Student: The target is a bacterial 4-oxalocrotonate tautomerase-like domain-containing protein: MPCLEMSIPKLDRTTKEQLASLITEAFATSTPFPAEIFEIRFFECPPGEAAIGGKLVDERHPYIHFLLYCPRLKRSAKQKLVASLTEAFTTATGRPDWKPIIHISEHPYDNVGIEGKLLSDAYEECAKRSFYYELPKE

The starting binder is a nanobody, numbered sequentially along its chain: QVQLVESGGGLVQAEGSLRLSCLVSGDLFSKATLGWYRQAPGKQREFVARIWSSGLTHYADSVRGRFTISKDNSKKTLYLQMGSLQPEDTAVYYCRLVWKDTYWGQGTQVTVSS

The predicted pose of the binder on its target:
């Protein structure tokens, strides 16, 4: 289950709905994973709740950071993904200056548990896949 | 304000080609994300192609290699070049623009006969 955690400034519901839609589109078209299993968590990061270089973040430059958990992808897929997630965020917010820092945390299928089972044990497709290679098909 | 007008649809034989255009009014064209969607009778609207403001393109698997999305910023026009058309490509094709809000055109009919 790929998951994106977004640390972002406070946004209204309408903006978050557009963001959820456009971020999911960017993910689904940049990777072999279906949109239906992609999860997003929004975390508000107001002024004073992050620090850079020893100083608290203020309202002038909001803290914007994405942490993506997913199986290993090819480098070319990651290039497209990082570009399209960034474009999705700036497009959805209308803020071209609001560009996220994105960390991709790649994991084996043995590192995800669903309904009390490892992902590699619950699905035959996941049991057949190498940790560090793109999926052979969607 | 922002209006999207599709054109170029019509009836075409299988294996034929067609070029759709979407003329955009207003000043959002160059910075927005643009795309094409389609809706066949009795089906949900589905993604066809997208071009980000950076020029990065994405395609649905069903059209990859057959369709090409492009844009001309000076003419504020989005294009969809459709090749190797099949009857299953029959649908109303919609232009979409996203910049904060989402804007849709009224659609243009594409009919592919066998």
């Amino acid at each position: 289950m790929p998951c994106l955690e977004m640390s972002i400034p406070k946004l209204d519901r309408t903006t978050k709905e557009q963001l959820a839609s456009l971020i999911t589109e960017a993910f689904a078209t940049s990777t072999p994973f279906p949109a239906e299993i992609f999860e997003i968590r929004f975390f508000e990061c107001p002024p004073g709740e992050a620090a850079i270089g020893g100083k608290l973040v203020d309202e002038r430059h909001p803290y914007i950071h994405f942490l993506l958990y997913c199986p290993r992808l090819k480098r070319s897929a990651k290039q497209k993904l990082v570009a399209s997630l960034t474009e999705a965020f700036t497009t959805a917010t209308g803020r071209p200056d609001w560009k996220p820092i994105i960390h991709i945390s790649e994991h084996p299928y043995d590192n995800v548990g669903i309904e009390g089972k490892l992902l590699s044990d619950a699905y035959e497709e996941c049991a057949k896949r190498s940790f560090y290679y793109e999926l052979p098909k969607e | 304000q922002v209006q999207l007008v599709e054109s170029g649809g019509g009836l075409v034989q299988a294996e034929g080609s067609l070029r759709l255009s979407c003329l955009v009014s207003g000043d959002l064209f160059s910075k927005a994300t643009l795309g094409w969607y389609r809706q066949a009778p009795g089906k949900q609207r589905e993604f066809v192609a997208r071009i980000w403001s950076s020029g990065l393109t994405h395609y649905a698997d069903s059209v990859r290699g057959r369709f090409t999305i492009s844009k001309d910023n000076s003419k504020k026009t989005l294009y969809l070049q459709m090749g190797s058309l099949q009857p299953e490509d029959t649908a109303v094709y919609y232009c979409r623009l996203v910049w904060k809000d989402t804007y849709w055109g009224q659609g243009t009919q594409v009919t592919v006969s066998s």

Where do they meet?

Tutor: Mainly on the target's helical stretches from Gln18 to Ser30 and Lys80 to Thr93, plus the loop from Gly94 to Pro96. All the structures and binding effects we discuss are computed predictions, not laboratory measurements.

Student: Is binding preserved, improved or reduced by W99M, in CDR3?

Tutor: Reduced, in the prediction. The binder's Trp99 rests against the target's Thr91, Gly94 and Pro96, whereas methionine reaches only Gly94. Binder Val98 picks up target Gln18, but that apparently cannot make up for the broad ring. The starting design remains the incumbent.

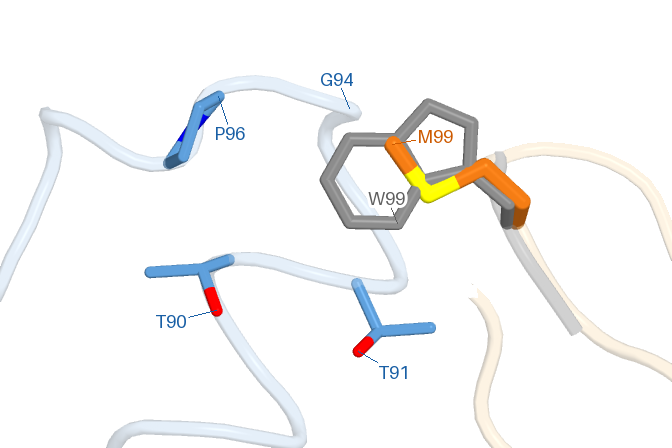
W99M beside target Thr91, Gly94 and Pro96, with the old side chain gray, the new one orange and target residues blue. These views use one predicted model apiece and draw its polar contacts as dashes; a bond that most other predictions lack is treated as absent in the text.

Student: What does W99Q do to target engagement?

Tutor: Probably weakens it greatly. The mutant has no reliable docking arrangement, so I cannot describe new contacts. Both replacements suggest that this target loop prefers a large, flat surface to a flexible chain.

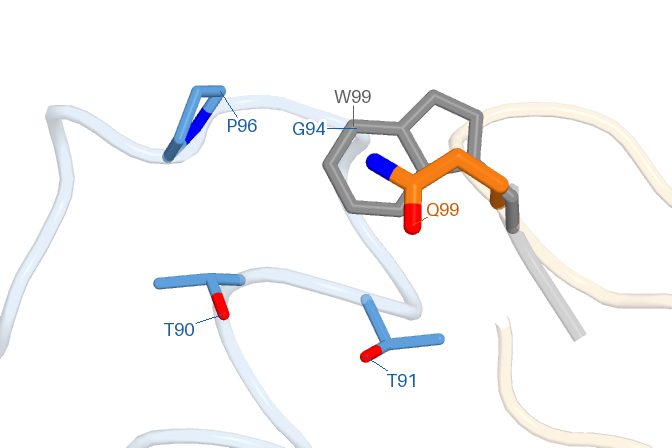
W99Q with target Thr90, Thr91, Gly94 and Pro96.

Student: If K100V, next along CDR3, were the only difference, would binding stay the same?

Tutor: No, it is predicted to fall sharply, leaving the placement uncertain. Binder Lys100 hydrogen-bonds through its backbone to target Gln18 and Thr91, and lies against Thr93 and Gly94. Valine is short and branches near the backbone, so it may disturb both the loop's shape and its packing.

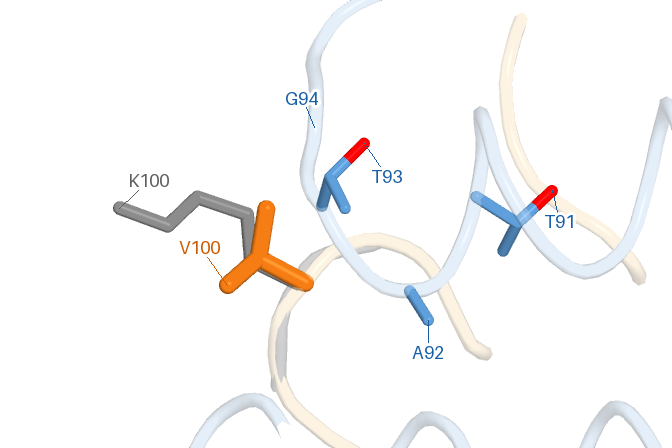
K100V overlaid on the earlier design's pose, with target Thr91, Ala92, Thr93 and Gly94.

Student: Should R50K, in CDR2, count as a gain-of-binding mutant?

Tutor: No, it loses predicted binding. Binder Arg50 packs against target Glu25, forms a salt bridge with it and hydrogen-bonds to Thr29. Lysine keeps the Glu25 contacts but misses Thr29, so positive charge alone seems insufficient.

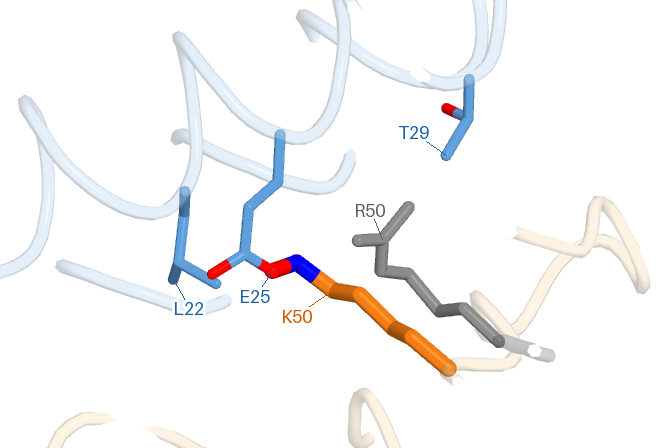
R50K near target Leu22, Glu25 and Thr29.

Student: Is R50L a help, a hindrance or neither?

Tutor: Neither, really, as modelled. Leucine still lies against target Glu25, without the salt bridge or the Thr29 bond. Binder Trp52 now bonds to Thr29 while binder His58 stops doing so, and His58 and Val98 gain contact with target Ala28 and Gln18, respectively. These adjustments may compensate. The incumbent keeps its arginine.

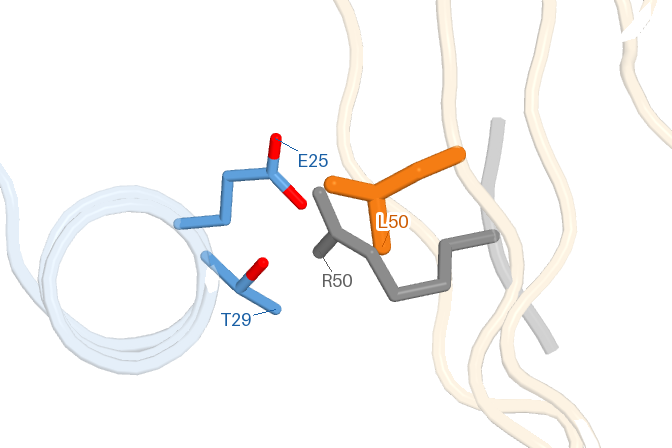
R50L with target Glu25 and Thr29.

Student: Does T102I, in CDR3, preserve, improve or reduce binding?

Tutor: It greatly reduces predicted binding, and no dependable pose emerges. Binder Thr102 hydrogen-bonds to target Gln18. Isoleucine is similarly branched but bulkier and lacks the hydroxyl, which plausibly makes it a poor partner for that amide.

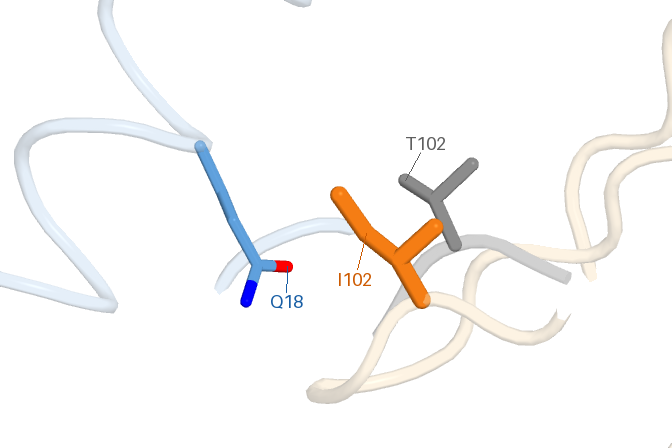
R96Y's neighbour in CDR3, T102I, with target Gln18.

Student: What consequence do you predict for R96Y, also in CDR3?

Tutor: Probably weaker engagement. Binder Arg96 forms a salt bridge with target Glu25, while the uncharged tyrosine finds no lasting contact. Binder Lys100 also slips off target Gly94. Losing the charge pair is a likely cause, and the incumbent stands.

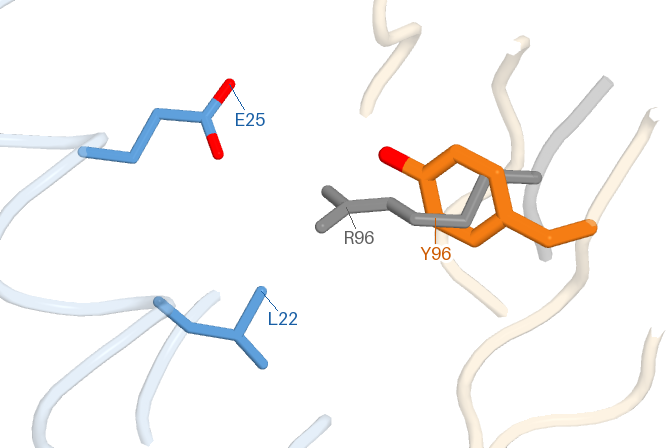
R96Y near target Leu22 and Glu25.

Student: With S53A in CDR2 as the only change, would binding remain the same?

Tutor: No, it is expected to increase. Binder Ser53 hydrogen-bonds to target Glu87, which alanine only grazes. The contacts do not explain the gain, though binder Ser54 also bonds to Glu87, perhaps making this hydroxyl dispensable. The S53A mutant becomes the incumbent.

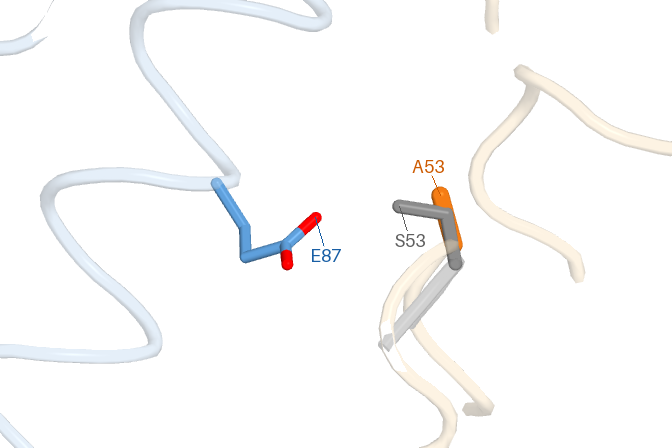
S53A beside target Glu87.

Student: Does adding W52Y, next door, make a gain-of-binding mutant?

Tutor: Yes, the predicted gain is large. Binder Trp52 touches target Ala26, Ser84, Glu87 and Ala88, while tyrosine keeps just Ser84 and Glu87. Binder His58 gains hydrogen bonds to target Ser84 and the Thr29 backbone, and trades its bond to Ser30 for packing. The smaller ring may let CDR2 settle better against the helices. W52Y/S53A is now the incumbent.

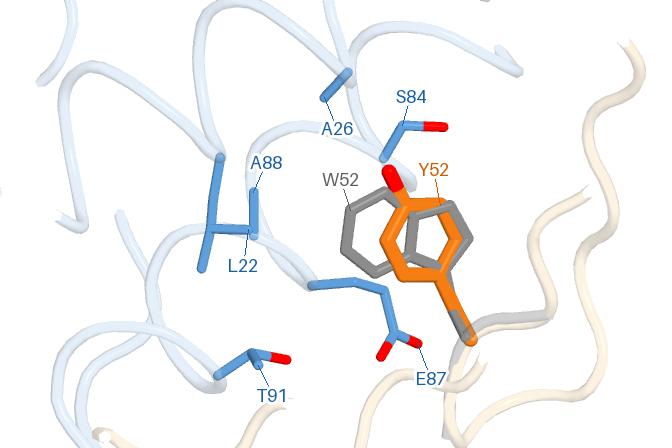
W52Y among target Leu22, Ala26, Ser84, Glu87, Ala88 and Thr91.

Student: What is your verdict on V98F, in CDR3?

Tutor: A severe hindrance, by prediction, with no trustworthy pose. In the incumbent, binder Val98 nestles against target Leu22 and Thr91. A compact hydrophobic group suits that spot, and a phenyl ring is probably too big.

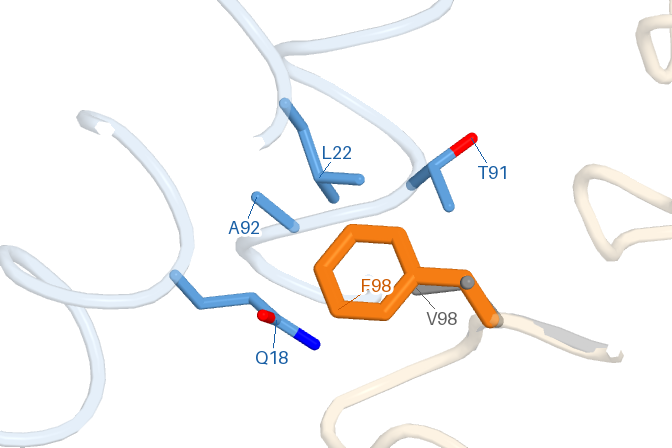
V98F superimposed on the earlier design's pose, with target Gln18, Leu22, Thr91 and Ala92.

Student: Is binding preserved, improved or reduced following L56Y, in CDR2?

Tutor: Reduced, as computed. Binder Leu56 covers target Lys80, Ala83 and Ser84, but tyrosine retains only Ala83. Elsewhere in the binder, Thr33 switches its hydrogen bond from target Thr91 to Glu87, and Ser54 loses its backbone bond to Glu87. Binder Tyr37 replaces Arg50 in packing against target Glu25, and binder Tyr52 bonds to Ser84. The rigid ring seems to nudge the interface into a poorer fit, so leucine stays.

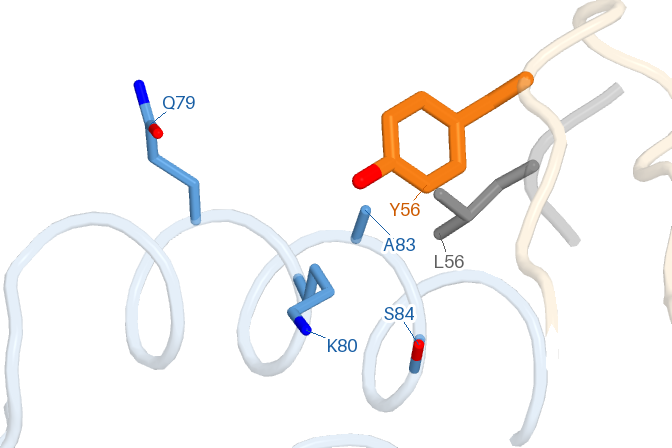
L56Y with target Gln79, Lys80, Ala83 and Ser84.

Student: How would R50F affect engagement?

Tutor: Probably much weaker engagement, and the docking becomes unclear. Phenylalanine can reproduce neither Arg50's salt bridge to target Glu25 nor its bond to Thr29. Leucine lacked those too and was tolerated in the starting design, so ring shape or the changed CDR2 surroundings may be responsible.

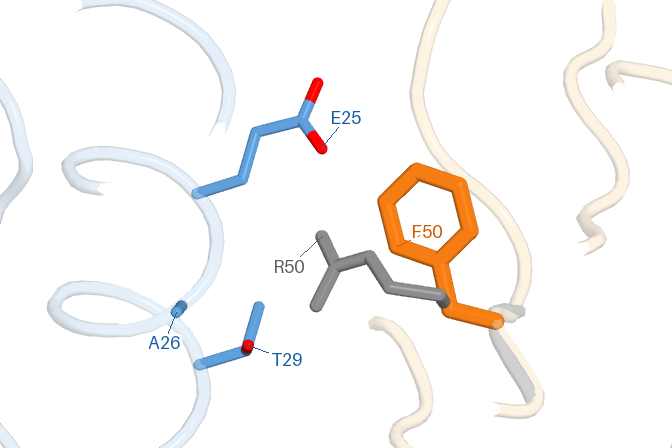
R50F laid over the earlier design's pose, with target Glu25, Ala26 and Thr29.

Student: If Y52N alone separated a mutant from the incumbent, would binding hold steady?

Tutor: No, a steep decrease is predicted. Asparagine keeps Tyr52's contact with target Glu87 but loses Ser84, to which binder Arg50 now bonds. The shifts that L56Y caused at binder Thr33, Tyr37, Arg50 and Ser54 recur. Smaller is evidently not always better: this position seems to need a ring, with tyrosine fitting better than tryptophan.

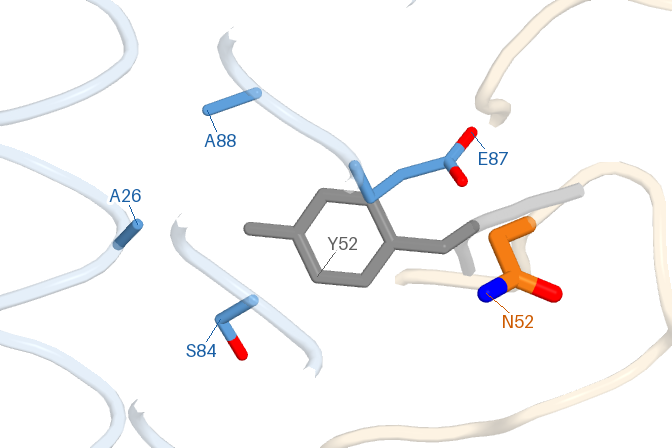
Y52N near target Ala26, Ser84, Glu87 and Ala88.

Student: Should R96K be considered a gain-of-binding mutant?

Tutor: No, it loses a great deal of predicted binding. Lysine merely brushes target Leu22 and Glu25, without Arg96's salt bridge, and binder His58 loses its bond to the target's Thr29 backbone. Taken with R96Y, this suggests that arginine's reach and forked charged group are what secure Glu25.

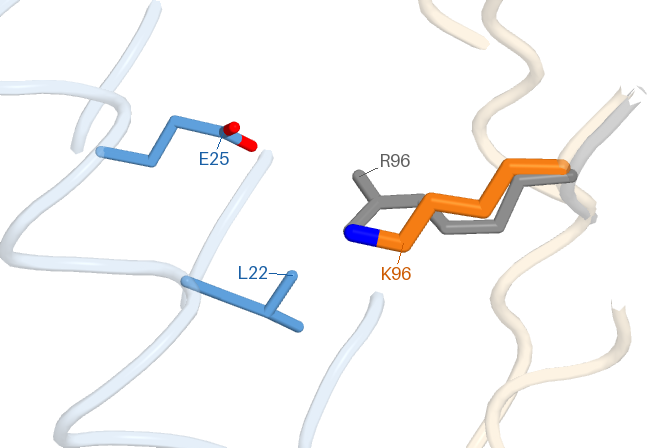
R96K with target Leu22 and Glu25.

Student: Would S54Y, in CDR2, help, hinder or do neither?

Tutor: It would hinder badly, according to the prediction. Binder Ser54 bonds to target Glu87 through both backbone and side chain. Tyrosine keeps only the backbone bond and leans on target Ala83, while binder Leu56 loses Ala83 and Ser84. Binder Ala53 gains a backbone bond to Glu87, and binder Thr33 moves there from target Thr91. The ring apparently displaces a useful neighbour as well as removing a well-placed hydroxyl.

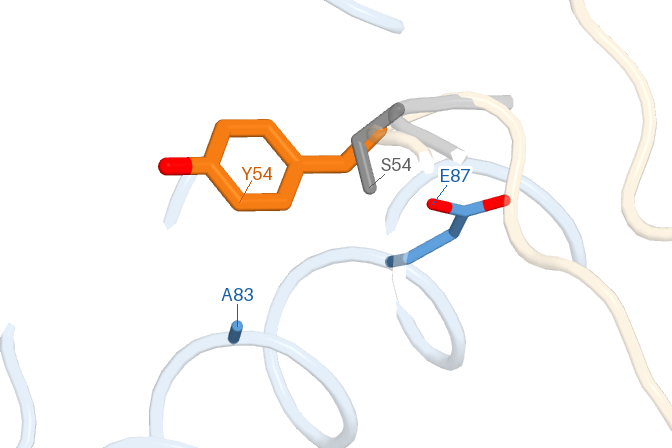
S54Y beside target Ala83 and Glu87.

Student: And R50K, this time on W52Y/S53A: is binding preserved, improved or reduced?

Tutor: Greatly reduced, in the prediction, and now without a credible pose. Arg50 links target Glu25 and Thr29 in this incumbent too, and lysine may again be unable to serve both. Why the penalty is larger here is unclear.

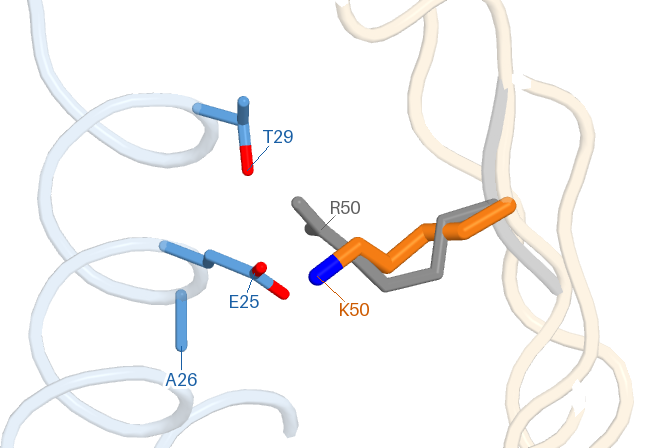
R50K placed on the earlier design's pose, with target Glu25, Ala26 and Thr29.

Student: Which design comes out best overall?

Tutor: W52Y/S53A, which has a confidently modelled interface and is predicted to bind far better than the start: QVQLVESGGGLVQAEGSLRLSCLVSGDLFSKATLGWYRQAPGKQREFVARIYASGLTHYADSVRGRFTISKDNSKKTLYLQMGSLQPEDTAVYYCRLVWKDTYWGQGTQVTVSS

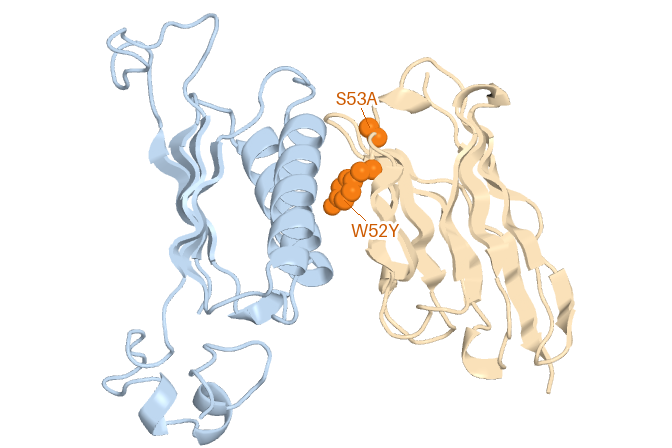
The whole final complex, with the target pale blue, the binder pale orange and the side chains changed by W52Y/S53A as orange spheres.

Student: So what does this target want from a binder?

Tutor: Around target Glu25 and Thr29, the predictions favor arginine at binder positions 96 and 50, although leucine at 50 was neutral in the starting design. The binder's framework Tyr37 and Phe47, and its His58, also engage this helix, but were never varied.

Along target Lys80 to Glu87, they favor a carefully sized CDR2: tyrosine at 52, alanine at 53, serine at 54 to bond with Glu87, and leucine at 56 to lie along the helix.

In CDR3, they favor compact valine at 98 against target Leu22 and Thr91, broad tryptophan at 99 over the Gly94 to Pro96 loop, lysine at 100 with its backbone bonds intact, and threonine's hydroxyl at 102 for target Gln18.

They argue against swapping either arginine for lysine, putting aromatic rings at binder positions 50, 54, 56, 96 or 98, giving up the rings at 52 and 99, and placing branched hydrophobic residues at 100 or 102.